The target is a DUF1330 domain-containing protein from Gammaproteobacteria, with the sequence: MRFEMLVGLNLSNESLYTAYREAMAPLLTAHEGGFGCDFKVSEVLKAPADTGDATSINRVFTIYFASEQQKDAFFNHEAYQAIKAEYFEKSVNSTTIIASYFNTN

The starting binder is a 116-residue nanobody (VHH), with the sequence: EVQLVESGGGLVQAGGSLRLFCAASGFTLSNSLVAWLRQAPGKRREWVALIMPSGRTHYADSVKDRFTISRDNAKNTVSLQMNSLKPEDTAIYFCARGRRDGDVLWGQGTQVTVSS

Here is the predicted structure of the unmutated complex.
Amino acid sequence: MRFEMLVGLNLSNESLYTAYREAMAPLLTAHEGGFGCDFKVSEVLKAPADTGDATSINRVFTIYFASEQQKDAFFNHEAYQAIKAEYFEKSVNSTTIIASYFNTN
Amino acid sequence: EVQLVESGGGLVQAGGSLRLFCAASGFTLSNSLVAWLRQAPGKRREWVALIMPSGRTHYADSVKDRFTISRDNAKNTVSLQMNSLKPEDTAIYFCARGRRDGDVLWGQGTQVTVSS
Repeated sequence: MRFEMLVGLNLSNESLYTAYREAMAPLLTAHEGGFGCDFKVSEVLKAPADTGDATSINRVFTIYFASEQQKDAFFNHEAYQAIKAEYFEKSVNSTTIIASYFNTN
Repeated sequence: EVQLVESGGGLVQAGGSLRLFCAASGFTLSNSLVAWLRQAPGKRREWVALIMPSGRTHYADSVKDRFTISRDNAKNTVSLQMNSLKPEDTAIYFCARGRRDGDVLWGQGTQVTVSS
């Protein structure tokens, strides 16, 4: 089973976000992770009342890891934090974790 | 067409130095984050160093202060200077560039063997 998250983002800069995806990919793969489905959102039709940021989601994707421990190791990694600061934080207004779950291959 | 090619590996005694090169063909490296990773026999591939388009560098704790990653945009290469080599540094070394879909472009790797 792998650990998987369904994530929505409010992107403010698509080019810089693409650079983020390219930059983080080698480290993600070293942590046995990857991306699954990846969608541009044309319109948010409904969001929970207490998730104001969710009404501006324009990108939805799944990201997976071999385990939750690998997910934690990846996001806490010093190199990832540097990549996040240079690209993600400058290109993403908000992040919504819609669901987290274990998935069978 | 689109390739990364590593070179510069070889056999070296402990305490010695090697310089690895990562050359790109079919695309330019100047706007890319480039990483070095390594894989020892029977182990998972581990991250070693990276260089950002800005020139900012990061290193794994195990190689910090011994390895230096640098970029030569005129030659379209990234290099890894490895000093004070230890037997534990023995591995196949790969340079890597990510794609927007989360896949990774790898080279075939270059073997570094450090004898005691």

The site lies mainly on two helical stretches of the target, T18 to A30 and E78 to Y87. On the first, binder A35 and A96 rest against P26 and binder V104 against A25. The binder's CDR2 covers the second, where its M52 meets target A82, I83 and E86. Binder L33 and W47 each touch both stretches. Salt bridges join binder R97 to target E22, and binder R44 to target E32 in a neighbouring loop.

Residues are numbered sequentially along each chain, not by an antibody scheme, and all edits are to the binder. Every structure and binding effect described here is a computed prediction rather than an experimental measurement.

## Design 1: P53->G + R100->A

P53->G in CDR2 and R100->A in CDR3 are together predicted to improve binding. The proline lies against target Y87, which glycine only grazes. Position 100 exchanges packing on target T18 for a backbone hydrogen bond to R21, and binder S54 gains a hydrogen bond to target E86. Removing the rigid proline may let CDR2 settle differently, but neither edit can be credited alone. Both are carried forward.

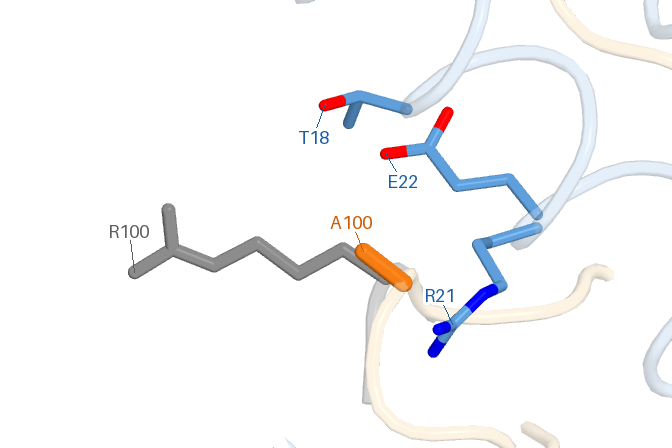
R100->A beside target T18, R21 and E22, with the old side chain in gray, the new one in orange and target residues in blue. Throughout, dashed lines are the polar contacts of just the one model drawn; the discussion ignores those that don't recur across predictions.

## Design 2: L50->G + G98->Y

With L50->G + G98->Y, predicted binding falls far below that of design 1. Beforehand, binder L50 sits against target A79 and I83, and binder G98 lightly touches E22, A25 and P26. The edited nanobody cannot be placed reliably, so its contacts are unknown. A cavity at position 50 or crowding at 98 could be responsible. Neither edit is kept.

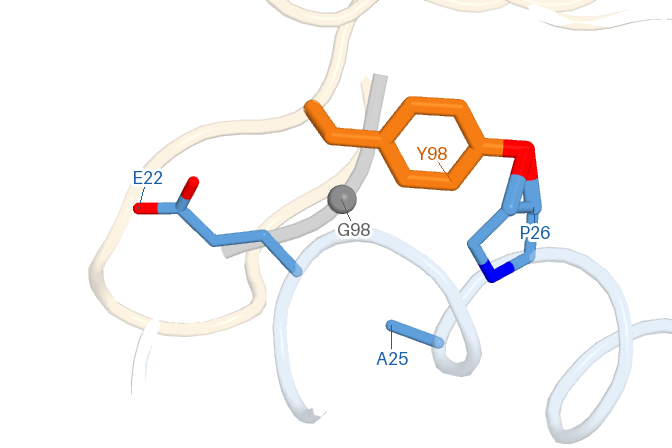
G98->Y with target E22, A25 and P26.

## Design 3: V104->M

V104->M in CDR3 is predicted to impair binding. Methionine retains valine's contacts with target A25 and P26 and extends to T29. Elsewhere, binder H58 replaces L50 against target A79, and binder R56 loses its salt bridge to E86, although binder D61 no longer lies near the like-charged target E78. The longer side chain may shift the nanobody at a net cost, and valine stays.

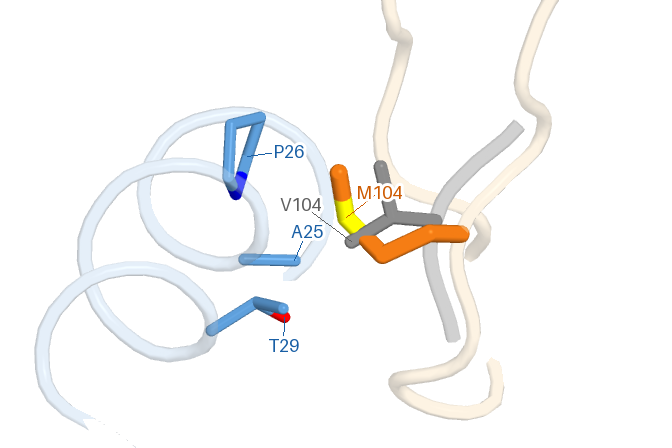
V104->M next to target A25, P26 and T29.

## Design 4: S54->N

After S54->N in CDR2, predicted binding is essentially unchanged. The asparagine hydrogen-bonds to target E86, as the serine does. Both a hydroxyl and an amide can donate to a carboxylate, which probably explains the tolerance here. Design 1 remains the best design so far.

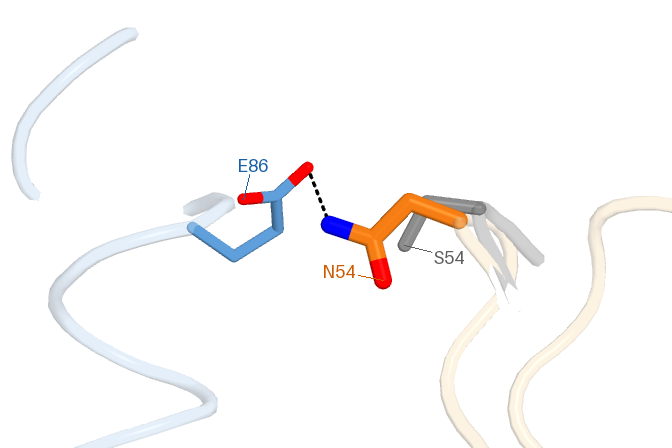
S54->N and target E86.

## Design 5: A100->H + D101->V

The CDR3 pair A100->H + D101->V decreases predicted affinity. Histidine lies against target T18, but the backbone hydrogen bond to R21 disappears. Valine skims target R21, F35 and D38, where aspartate skims only F35, and binder L50 loses its packing on target A79. The new contacts seem too little to repay these losses, and the pair is dropped.

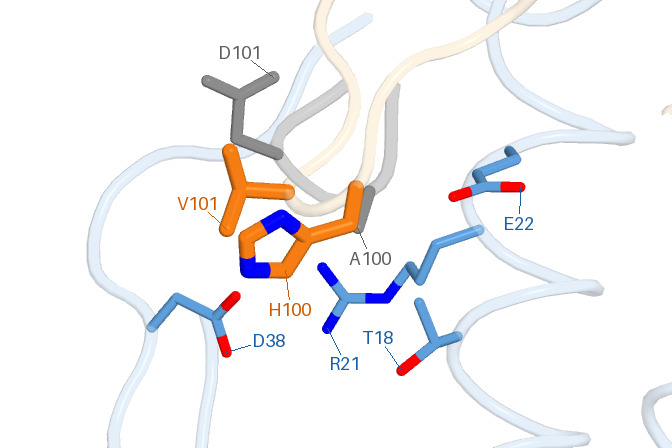
A100->H + D101->V among target T18, R21, E22 and D38.

## Design 6: D101->W + V104->I

D101->W + V104->I brings a large predicted loss. Despite its size, tryptophan only trades a glancing contact with target F35 for glancing contacts with D38 and R59. Isoleucine keeps target A25 but gives up P26 for T29, and binder L50 again leaves target A79. Added bulk in CDR3 may disturb the fit, though each edit's share is unknown. Both are discarded.

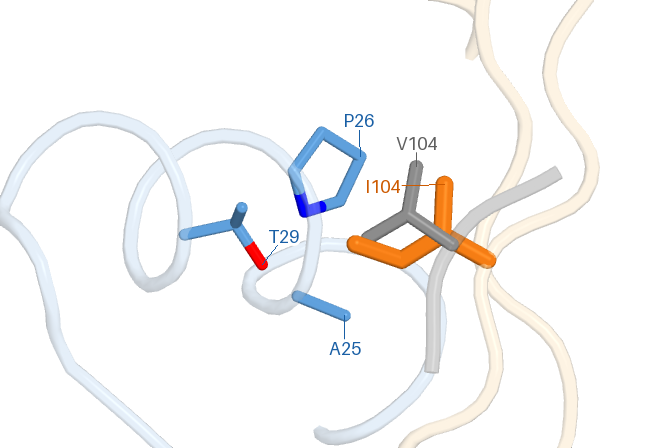
V104->I alongside target A25, P26 and T29.

## Design 7: G53->E

G53->E leaves predicted binding about the same. Glutamate, like glycine, makes only marginal contact with target Y87, which suggests that this CDR2 position has room for a side chain and does not strictly need glycine's flexibility. The edit is not adopted.

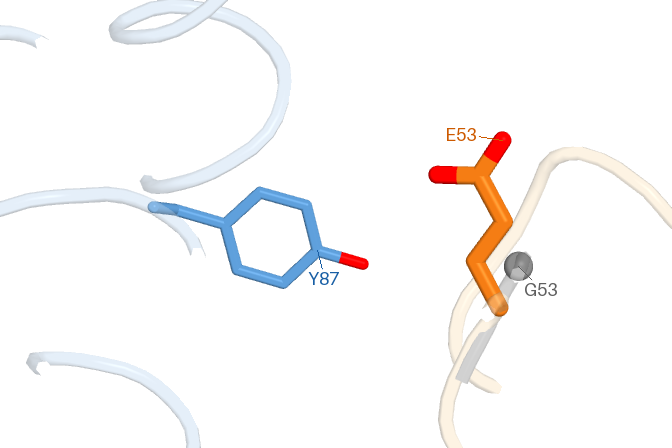
G53->E near target Y87.

## Design 8: H58->F

With H58->F in CDR2, the modelled interface improves over design 1. Histidine rests on target A82 alone, whereas phenylalanine spreads across E78, A79 and A82. Small alanine side chains leave a flat, nonpolar helix surface, which plausibly suits the more hydrophobic ring.

Binder W47 loses its packing on target A79 and binder R56 its salt bridge to E86, while the like-charge approach of binder D61 to target E78 is relieved. Those last two changes also occur in design 3, so the ring's packing is the likelier source of the gain. F58 is carried forward.

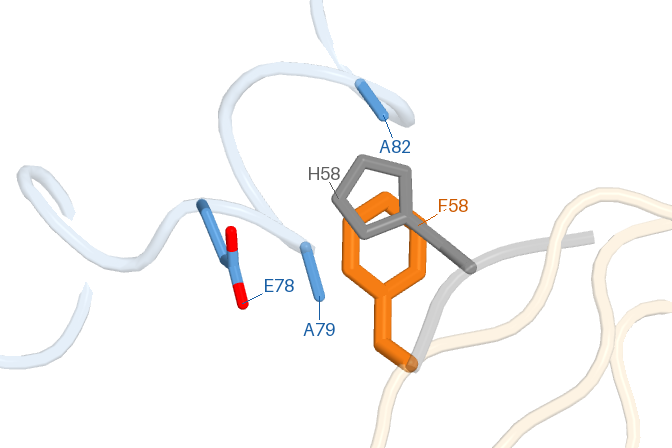
H58->F with target E78, A79 and A82.

## Design 9: L33->I + S54->N

Predicted binding is reduced by L33->I + S54->N relative to design 8. In CDR1, leucine contacts target A23 and I83, while isoleucine contacts A19, A23 and Y87. This time N54 holds no hydrogen bond to target E86.

Packing is also lost between binder R44 and target E32, M52 and A82, and F58 and E78. In return, binder W47 reaches A79, M52 reaches Y87 and R56 regains its salt bridge. Since S54->N alone is neutral in design 4, isoleucine may drive the rearrangement, although the backgrounds differ. Neither edit is retained.

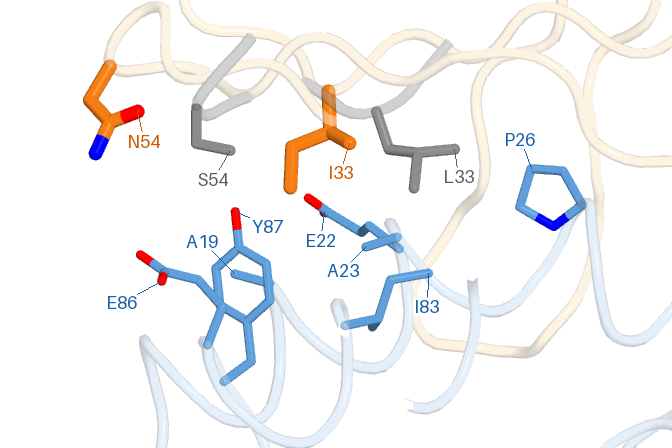
L33->I + S54->N amid target A19, E22, A23, P26, I83, E86 and Y87.

## Design 10: G53->S + F58->Y

The modelled interface deteriorates with G53->S + F58->Y. Serine adds a hydrogen bond to target Y87, but tyrosine keeps only A82 from the target patch that phenylalanine covers. Its hydroxyl may be hard to accommodate there, although the serine's effect cannot be separated. Design 8 is still the best design so far.

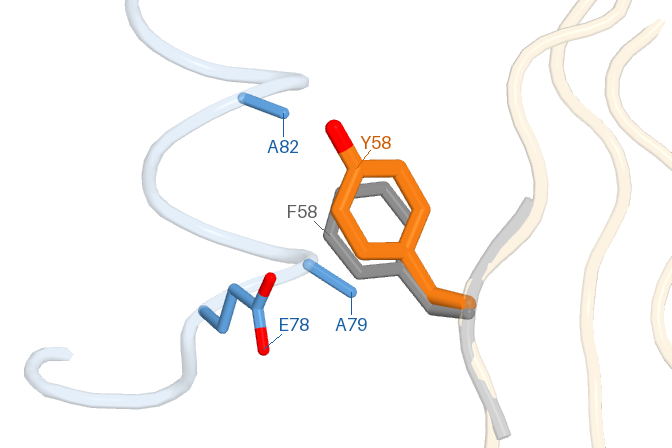
F58->Y beside target E78, A79 and A82.

## Design 11: R99->L

R99->L in CDR3 has no clear effect on predicted affinity. Arginine brushes target R21, E22 and A25, and leucine brushes R21 and E22. Neither engages the helix firmly, so the change of charge apparently matters little. Arginine is kept.

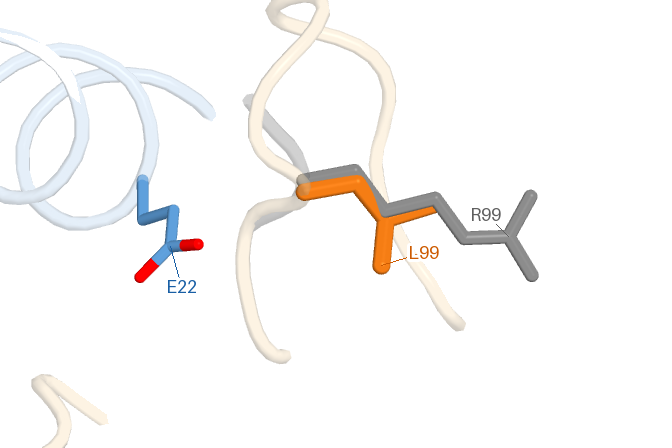
R99->L and target E22.

## Design 12: L33->T

Predicted affinity increases with L33->T. Threonine stays against target A23 and gives up leucine's packing on I83, so the contacts alone do not explain the gain. A smaller side chain may fit more easily where the two helical stretches meet. T33 is carried forward, making this the best design so far.

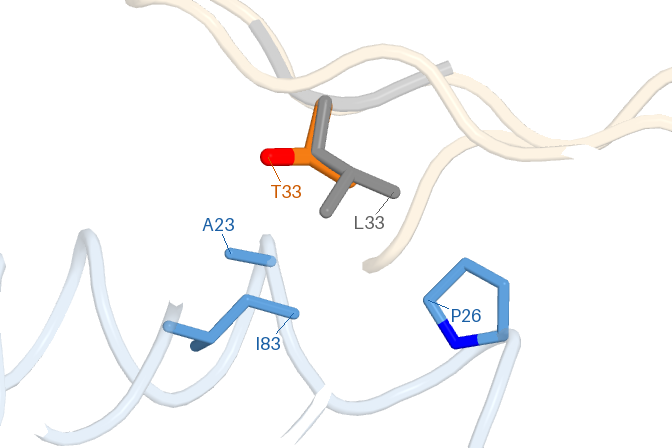
L33->T next to target A23, P26 and I83.

## Design 13: G55->D

G55->D in CDR2 leaves predicted binding level with design 12. Neither residue makes lasting contact with the target, which is consistent with the added charge being tolerated. A backbone hydrogen bond forms between binder G98 and target E22 without evident benefit, and the edit is set aside.

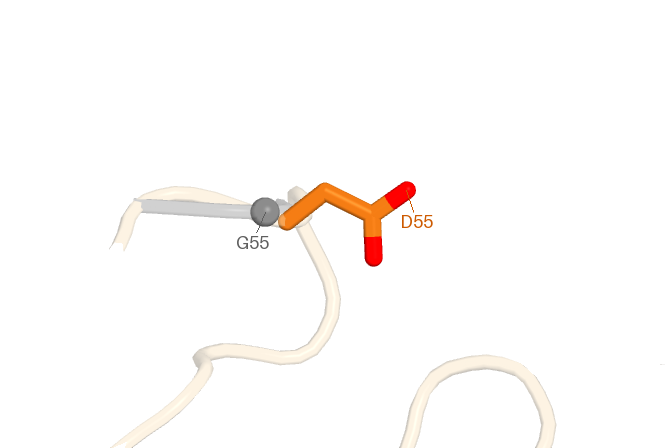
G55->D, with no target residue near enough to be drawn.

## Design 14: N31->G + D101->N

Predicted binding is again about unchanged with N31->G + D101->N. Position 31 in CDR1 grazes target Y87 either way, and N101 adds only a faint contact with target R21 to that with F35. Both positions appear peripheral, and the bond between binder G98 and target E22 recurs to no clear effect. Design 12 stands.

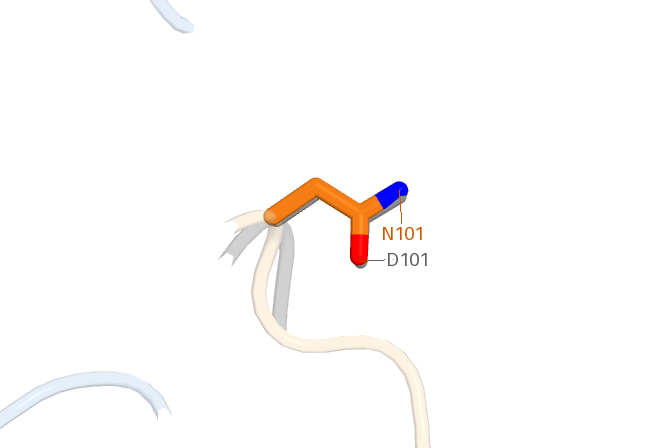
D101->N, with no target residue within drawing distance.

## Design 15: T33->S + G102->F

T33->S + G102->F gives a predicted loss. Serine still contacts target A23. In CDR3, glycine's light contacts with target A25, T29 and F35 give way to phenylalanine packed against R21, F35 and D38. Binder W47, L50 and M52 also gain packing on target A79, I83 and Y87, respectively.

These added contacts do not account for the outcome. Threonine's methyl group may matter, or the ring may shield charged target residues from water. Neither edit is kept.

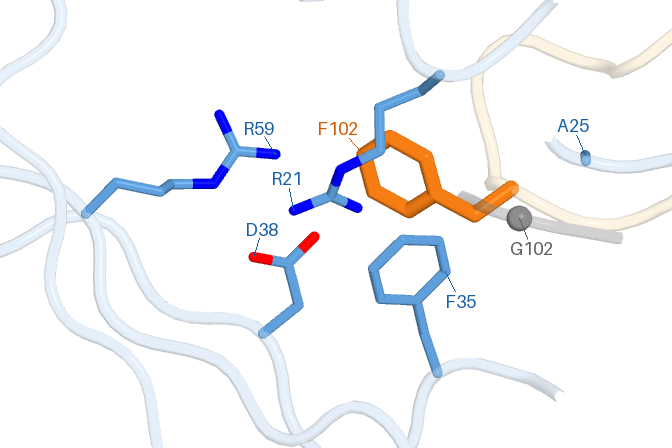
G102->F among target R21, A25, F35, D38 and R59.

## Design 16: A100->R + D101->N

A100->R + D101->N makes little difference to predicted binding and is not adopted. In this background, alanine and arginine alike only skim target T18, R21 and E22, while N101 lightly touches R21 and F35. Binder G98 once more hydrogen-bonds to target E22. Because the original arginine returns without clear cost, the gain in design 1 may owe more to removing P53, though no design isolates that edit.

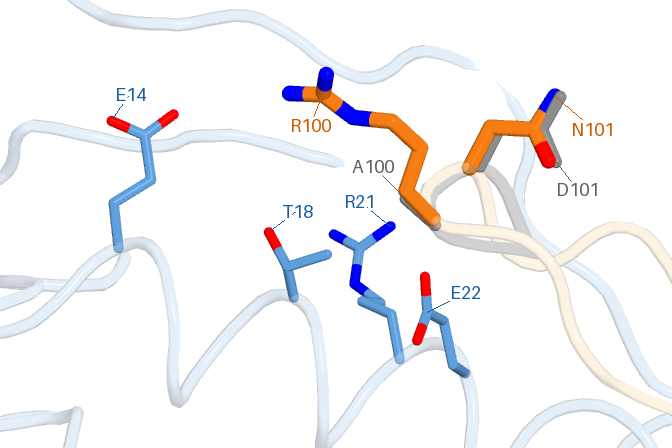
A100->R + D101->N with target E14, T18, R21 and E22.

## The final design and what the target favors

The best design overall is design 12, which carries L33->T + P53->G + H58->F + R100->A. Its interface is modelled with confidence, and its predicted binding is greatly improved over the starting nanobody.

Its sequence is: EVQLVESGGGLVQAGGSLRLFCAASGFTLSNSTVAWLRQAPGKRREWVALIMGSGRTFYADSVKDRFTISRDNAKNTVSLQMNSLKPEDTAIYFCARGRADGDVLWGQGTQVTVSS

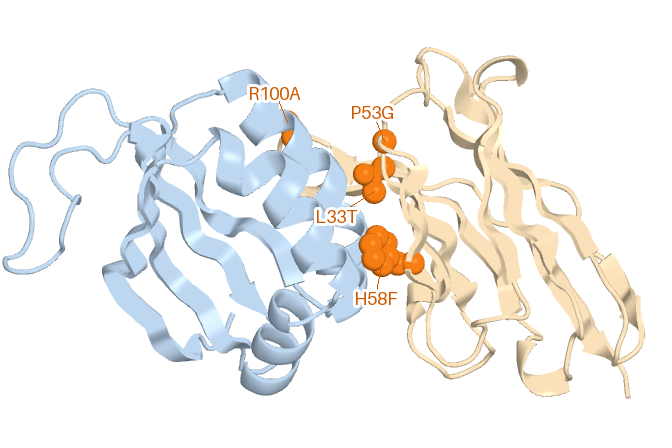
The final complex, with the target in pale blue, the binder in pale orange and the side chains that differ from the start as orange spheres.

The predictions favor a binder that lays compact side chains along the target's first helical stretch: binder T33 on A23, A35 and A96 on P26, and V104 on A25. Framework residues extend this surface, with binder L37 on A30, W47 on L27 and H77, and W106 on T29, while binder R97 and R44 supply positive charge to target E22 and E32. Of these binder positions only 33 and 104 are varied, with threonine and valine faring best, so the roles of the rest are inferred from the model.

On the second stretch, the predictions favor hydrophobic cover, with phenylalanine at binder position 58 across target E78, A79 and A82, and the unedited M52 over A82, I83 and E86. A hydrogen-bond donor at binder position 54 suits target E86, probably helped by having no proline at 53.

Designs that enlarge CDR3 residues 98, 102 or 104, put hydrophobic residues at 101, strip the side chain from L50 or add a hydroxyl to F58 all show predicted losses, although only V104->M is tested alone. The edits tried at peripheral positions 31, 55 and 99 change little. Overall, the predictions favor a close fit on the two helical stretches over extra contacts at their margins.